# Tuning a nanobody against a Streptomycetaceae SDR family oxidoreductase

Target: MSPGASVVLFGGLAKERPYPGSTVVTTFNAGITGLVKTLAVEMAPHRVHALHPGLIGDSPKWRDVPNPPHSAQTPIGRLVTMAEIADATDFLLRNTGINAHDLYIDGGLLAT

Starting nanobody (VHH): QVQLQESGGGLVQAGGSLRLSCAASGSSISTYSMGWYRQAPGKEREQVAGISSRGRTNYADSVKGRFTISRDNDTVYLQMNSLKPEDTAVYYCAAFPANYDDYDYSESYWGQGTQVTVSS

Predicted starting complex, target first:
Amino acid sequence: MSPGASVVLFGGLAKERPYPGSTVVTTFNAGITGLVKTLAVEMAPHRVHALHPGLIGDSPKWRDVPNPPHSAQTPIGRLVTMAEIADATDFLLRNTGINAHDLYIDGGLLAT
Amino acid sequence: QVQLQESGGGLVQAGGSLRLSCAASGSSISTYSMGWYRQAPGKEREQVAGISSRGRTNYADSVKGRFTISRDNDTVYLQMNSLKPEDTAVYYCAAFPANYDDYDYSESYWGQGTQVTVSS
């Protein structure tokens, strides 16, 4: 790995909000949190983060669905976008003061 | 997989009522969010009403006070009162999985649609 390189691992919300059929996804999401902590210690001084996006409104799955599930329930009144995920990823990669952090980007859905 | 079948559409005079039903077969949709959508000729599909797995409802402004969405296990209903010619459209039932992130491979499901025609 290049000197100064950092890593973002993608998780999700299922570890916080499980649902019928989410056994594998919930386990994977929770595992990412533990993996980030271990790797941050083992790969020091390289930084390792987790990013946990919610539903992505402009993804192929949702972009053609008017008023998709959870959008009205989300505090910002909509689902997050691919651009917002990319911006959060870039922030984690650029900000050298952040390490071993689980960053949720869900428009506030988990607060509800 | 899940198949959705709409019923209850038809021709009705303005001011009349219709009740649409959407029955699920295959797998249970009790944990899914459900919605009724409509598409008139030359227009984009719009949400008419939605209902969460726990029963929370939402409605398009154009139908508030006239339409009521409800659910009973694997069946979703749309009671349409005080119908107007503007309500003429193909009505679709949709089921969306309960997931909170994009890792879930669960699909959304759509019915084939049922025609509602409101004559003046």

The site is mostly loops. The nanobody's CDR3 lies against the target's Phe10 to Ala14, Arg17, Tyr19, Gly54 to Ile56 and Lys61 to His70, reaching Val25, Phe28 and Leu109 in the helices. CDR1 meets target Pro20, while CDR2 and the framework meet target Pro66 and Asn67.

Numbering is sequential along each chain, not by an antibody scheme. All structures and binding outcomes here are computed, and none is measured. Each step modifies the best design so far, the incumbent, and is compared with it.

## 1. F96W + A98E + S106N

F96W + A98E + S106N is predicted to bind worse. In the incumbent, Phe96 rests on the target's Trp62, Val65 and Pro69, Ala98 grazes target Tyr19 and His70, and Ser106 hydrogen-bonds through its backbone to target Lys61. All three side chains grow, but the variant cannot be placed reliably and no single cause stands out.

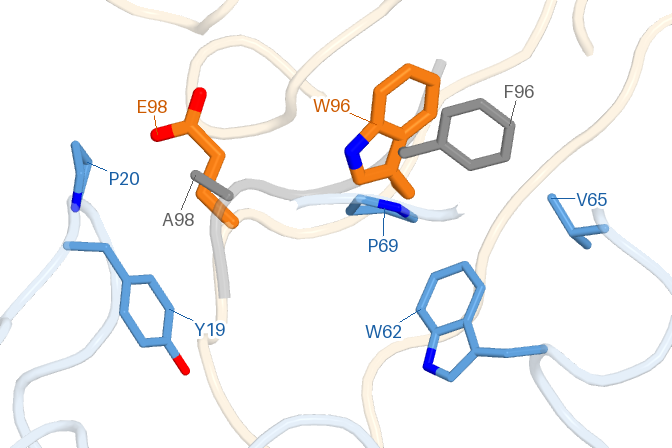
F96W and A98E near target Tyr19, Trp62 and Pro69, with old side chains gray, new ones orange and target residues blue. In every panel, a dashed line is a polar contact in that particular model; the text follows the consensus of the predictions, so the two can differ.

## 2. F96Y

F96Y alone is expected to reduce affinity. Its pose is uncertain, but the only addition is a hydroxyl, which may be unwelcome on the greasy patch formed by the target's Trp62, Val65 and Pro69.

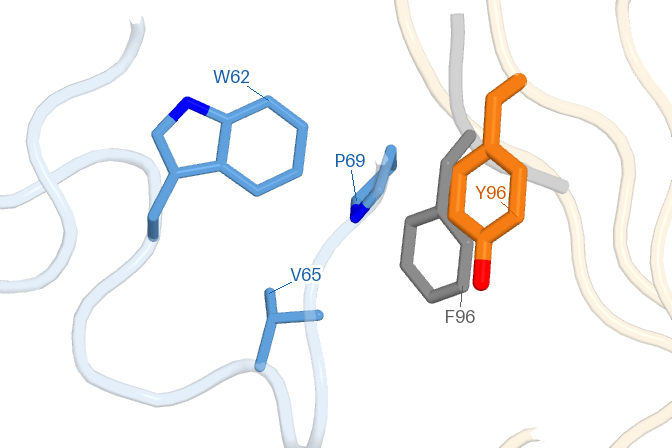
F96Y beside target Trp62, Val65 and Pro69.

## 3. D102E

D102E leaves predicted binding about the same. Asp102 hydrogen-bonds to the target's Trp62 and Ile56 backbone, whereas the longer glutamate only brushes Ile56. New contacts may compensate: binder Tyr100 reaches target Tyr19, and binder Asp101 reaches target Val25 and Asn29. The starting design stays.

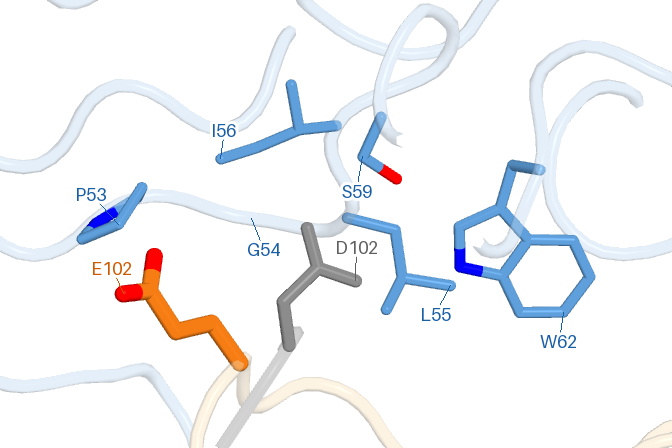
D102E beside target Leu55, Ile56, Ser59 and Trp62.

## 4. Y100D + D101N + Y103T

Y100D + D101N + Y103T is a poorer predicted binder, with no dependable pose. It removes two rings, Tyr100 from the target's Leu13, Arg17, His70 and Leu109, and Tyr103 from target Gly11, Val25 and Phe28, and it neutralizes Asp101. Lost packing is a plausible cause, though the effects cannot be separated.

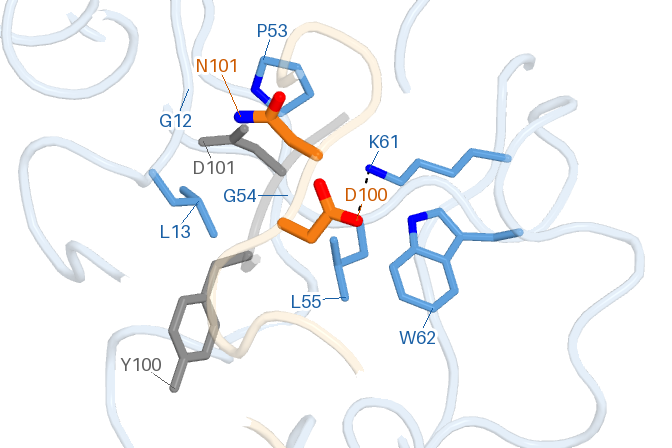
Y100D and D101N near target Gly12, Leu13 and Leu55.

## 5. D101F

D101F is expected to be a much weaker binder. Asp101 sits against the target's Gly12 and Gly54 and hydrogen-bonds to the backbone of Leu13 and Ala14. The variant's placement is unresolved, but a phenyl ring is probably too bulky so close to the target's main chain.

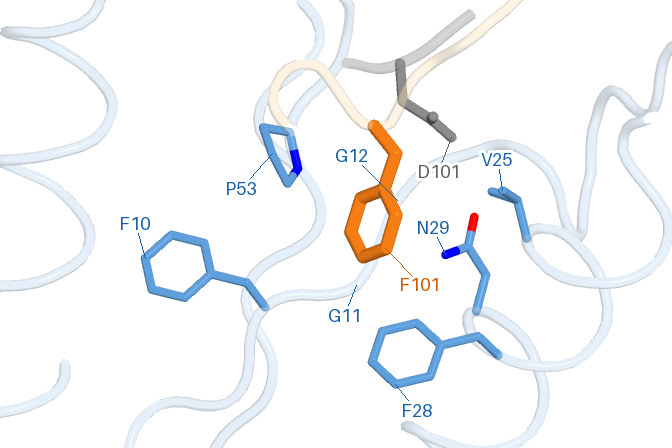
D101F among target Gly11, Gly12, Val25 and Phe28.

## 6. P97I + Y100F

P97I + Y100F is predicted to bind far worse. Pro97 hardly meets the target's Lys61 and Trp62, though its rigidity may shape CDR3, and the well-packed Tyr100 loses its hydroxyl. Without a trustworthy pose, either could be responsible.

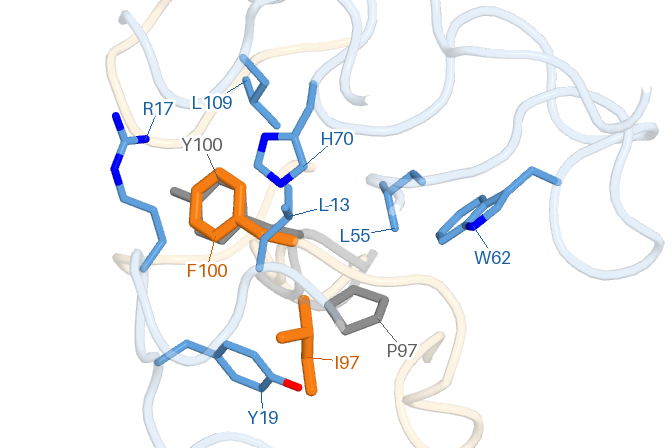
P97I and Y100F with target Leu13, Arg17, Trp62 and His70.

## 7. F96A + N99D

F96A + N99D is expected to reduce affinity sharply. Alanine gives up the ring that covers the target's Trp62, Val65 and Pro69, and aspartate adds a charge where Asn99 lies against target Tyr19. Both could hurt, and no reliable complex emerges.

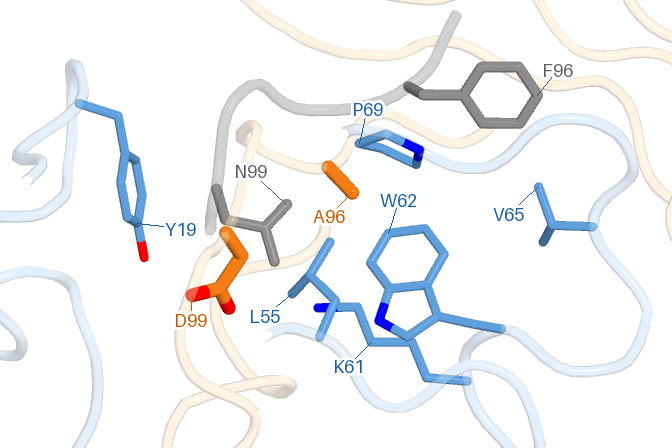
F96A and N99D near target Tyr19, Trp62, Val65 and Pro69.

## 8. F96L + Y100F + D104P

F96L + Y100F + D104P is expected to be a weaker binder. Besides changing two well-packed aromatics, it replaces Asp104, which hydrogen-bonds to the target's Tyr19, with a proline that cannot do so. The pose is too uncertain to apportion blame.

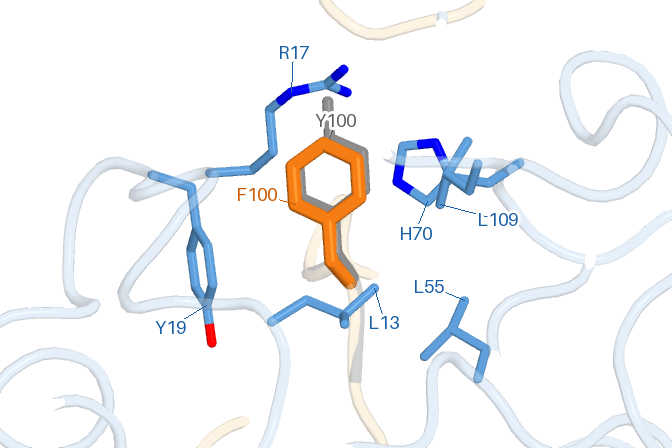
Y100F among target Leu13, Arg17, His70 and Leu109.

## 9. Y100L

Y100L is predicted to bind better and becomes the incumbent. Leucine keeps tyrosine's contacts with the target's Leu13, Arg17, His70 and Leu109, plus the backbone hydrogen bond to Leu55. Binder Asp104 gains contact with target Val25, while binder Asp101 loses its bond to target Ala14. The contacts hardly explain the gain, but a smaller side chain may let the loop settle more comfortably.

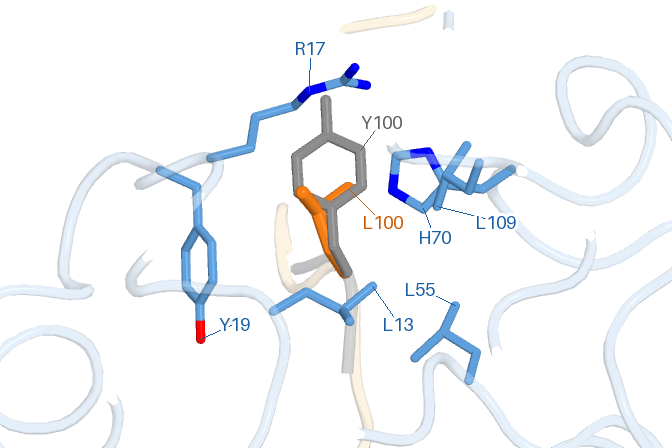
Y100L among target Leu13, Arg17, Leu55 and His70.

## 10. S33F + D102E

S33F + D102E is expected to enhance affinity, and both substitutions are kept. In CDR1, Phe33 lies against the target's Pro69, which serine scarcely reached. Glu102 retains the hydrogen bonds to target Ile56 and Trp62 and adds one to Ser59. Binder Tyr103 gains a bond to target Asn29, although binder residues 99 and 100 lose their backbone bonds to target His70 and Leu55.

D102E was neutral in step 3, which hints that Phe33 matters, but the background has changed, so neither earns sole credit.

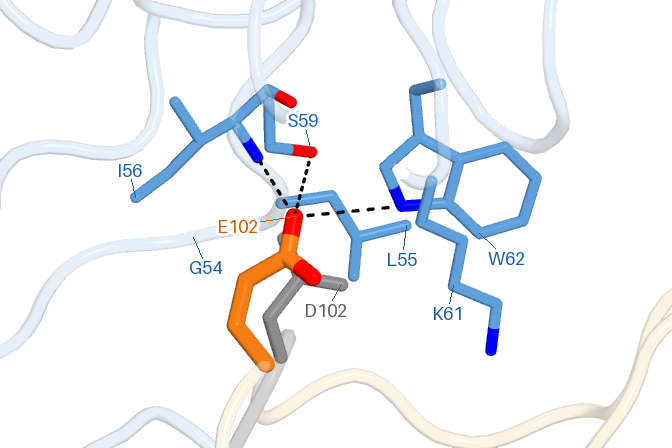
D102E beside target Ile56, Ser59 and Trp62.

## 11. N58G + D101V + S108N

N58G + D101V + S108N is a better predicted binder and takes over as incumbent. Val101 gives up aspartate's backbone bonds but nestles against the target's Gly12, Ala14, Tyr19 and Val25, a spot that seems to suit a compact nonpolar group. Asn108 turns a glancing contact into packing against target Lys61 and Trp62, with a hydrogen bond to the Lys61 backbone. Gly58 sheds only a by now marginal contact with target Asn67. The gain belongs to the trio.

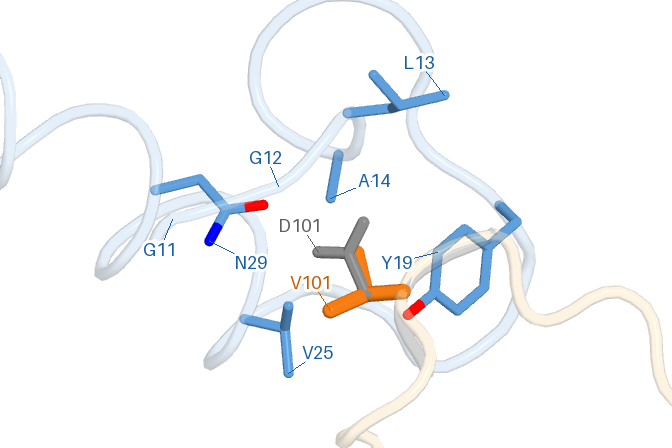
D101V among target Gly12, Ala14, Tyr19 and Val25.

## 12. P97S + A98V

P97S + A98V is predicted to bind worse. Both positions gain contacts: Ser97 bonds through its backbone to the target's Lys61, and Val98 meets target Leu55, Trp62 and Pro69. However, the binder's Thr31, Asn99 and Leu100 lose target Pro20, Tyr19 and His70, respectively. The loop seems to rearrange at a net cost.

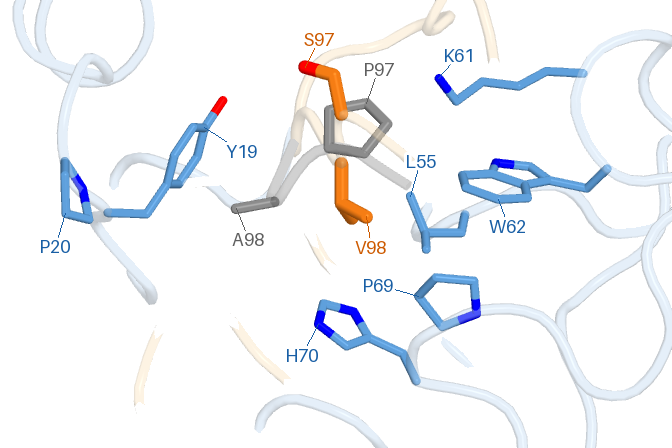
P97S and A98V near target Leu55, Lys61, Trp62 and Pro69.

## 13. F33L + Y103K

F33L + Y103K is a far poorer predicted binder and cannot be positioned with confidence. Phe33 covers the target's Pro69 and His70, while Tyr103 lies against target Gly11 and Phe28 and hydrogen-bonds to Gly11 and Asn29. Both rings go, and lysine may bring a charge into a sheltered spot.

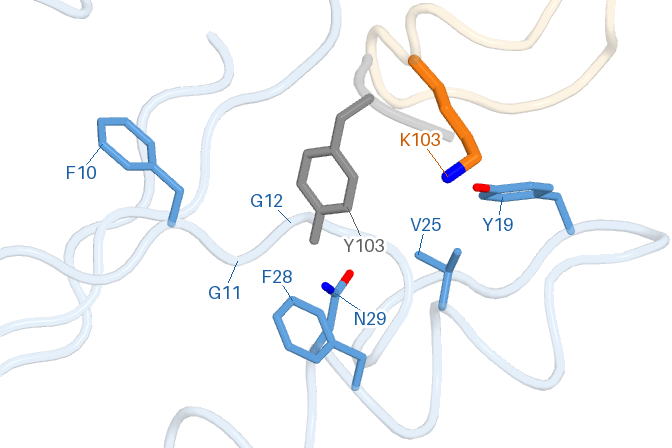
Y103K laid onto the incumbent's pose, near target Gly11, Phe28 and Asn29.

## 14. F96P + L100F + V101L

F96P + L100F + V101L is expected to be a much weaker binder. It strips the ring from the target's Trp62 patch and enlarges the two residues that flank target Tyr19. Lost packing and crowding are both plausible, but there is no credible pose to check.

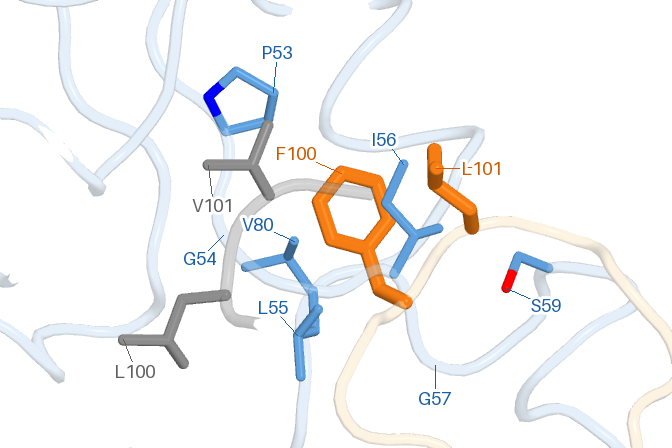
L100F and V101L laid onto the incumbent's pose, with target Gly54, Leu55 and Ile56.

## 15. D104N

D104N is predicted to bind far worse. Asp104 hydrogen-bonds to the target's Tyr19 and touches Val25. With asparagine the pose shifts, and the residue bonds instead to target Gly54, Ile56 and Trp62, while binder Glu102 loses its bond to Ile56. The two side chains are nearly the same size, so the carboxylate probably helps hold the loop in place.

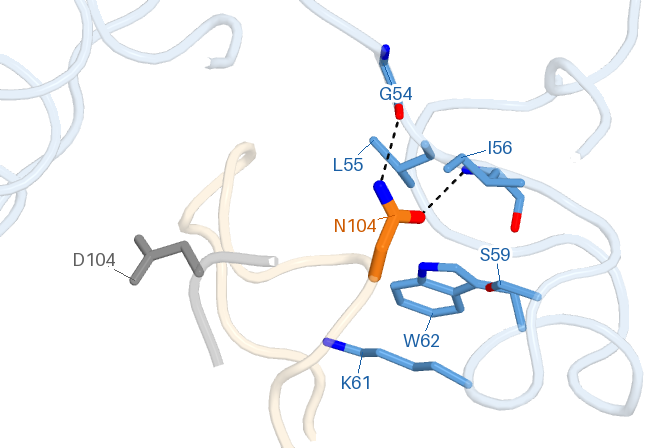
D104N with the old binder laid onto the new pose, near target Gly54, Ile56 and Trp62.

## 16. E102L

E102L is expected to reduce affinity greatly. Leucine cannot make glutamate's hydrogen bonds to the target's Ser59 and Ile56 backbone, and it ends up against target Phe10. The pose shifts, pulling binder Val101 off target Gly12 and Ala14. This position appears to need a polar anchor.

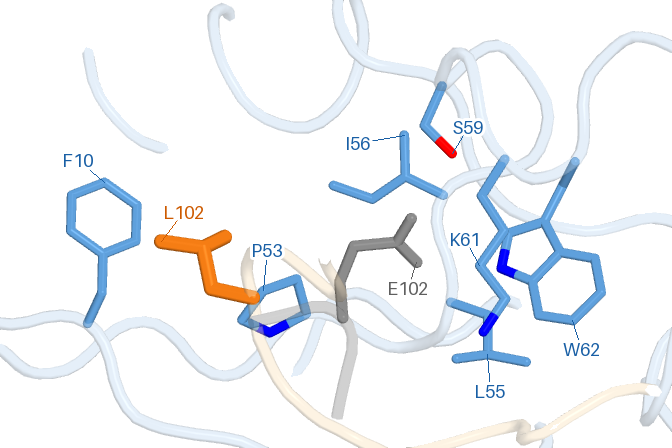
E102L near target Phe10, Ile56 and Ser59.

## 17. L100F

L100F is a much poorer predicted binder. The ring keeps leucine's contacts with the target's Arg17, Tyr19 and His70 and adds Leu13 and Leu109, but binder Val101 loses target Ala14 and binder Asp104 loses target Val25. As step 9 also suggests, an aromatic here may fit at its neighbors' expense.

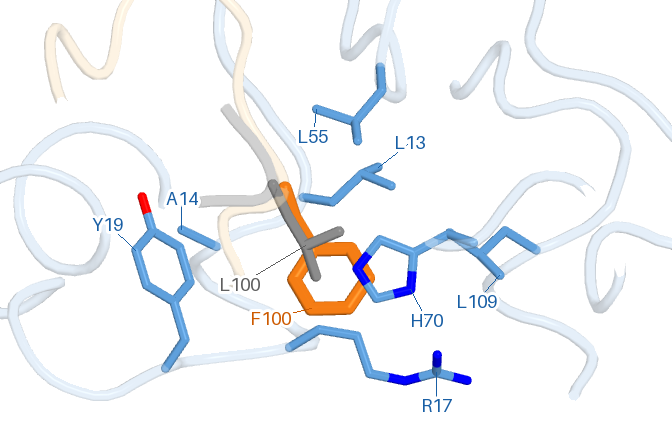
L100F among target Leu13, Arg17, Tyr19, His70 and Leu109.

## 18. F33Y + V101R + Y103F

F33Y + V101R + Y103F is predicted to bind much worse. Tyr33 keeps the target's Pro69 but loses His70, and Arg101 retains only target Val25. Phe103, lacking the hydroxyl, loses the bonds to target Gly11 and Asn29 and moves to Phe10 and Ile56. Binder Glu102 also leaves target Ile56. No one substitution can be singled out.

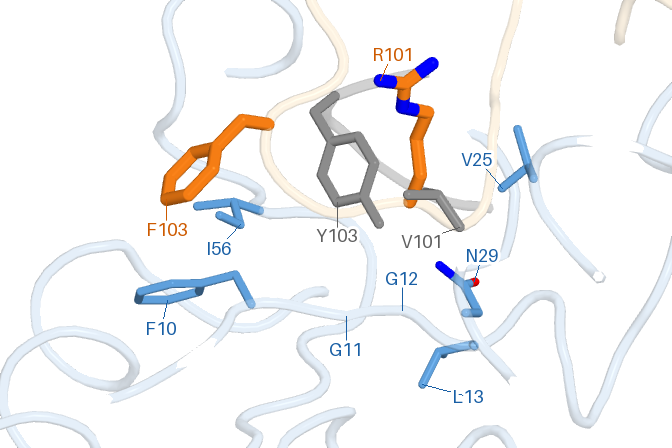
V101R and Y103F near target Phe10, Gly12, Val25 and Asn29.

## What this target wants

The best design comes from step 11 and carries S33F + N58G + Y100L + D101V + D102E + S108N. It is predicted to bind far better than the start, with a confidently modelled interface.

Final sequence: QVQLQESGGGLVQAGGSLRLSCAASGSSISTYFMGWYRQAPGKEREQVAGISSRGRTGYADSVKGRFTISRDNDTVYLQMNSLKPEDTAVYYCAAFPANLVEYDYSENYWGQGTQVTVSS

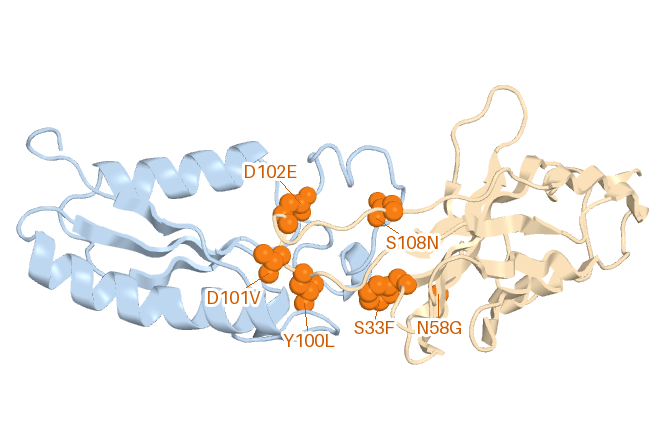
The final complex, with the target pale blue, the binder pale orange and side chains that differ from the start as orange spheres.

The predictions favor a CDR3 that combines close packing with polar anchors. The best evidence, from single substitutions, supports Phe96 on the target's Trp62, Val65 and Pro69, Leu100 by target Arg17, Tyr19 and His70, an acid at 102 for the target's Ile56 backbone, and Asp104 at target Tyr19.

Tested only in combinations, but also favored, are Phe33 on target Pro69 and His70, a compact Val101 by target Gly12, Tyr103 by target Phe28 and Asn29, and Asn108 at target Lys61. The framework's Tyr37 and Gln47, never varied, hold target Pro66 and Asn67.

The predictions argue against a hydroxyl on the ring at binder position 96, aromatics at 100 or 101, a nonpolar residue at 102 and an amide in place of the acid at 104. They also disfavor new contacts that come at the price of unseating the rest of the loop.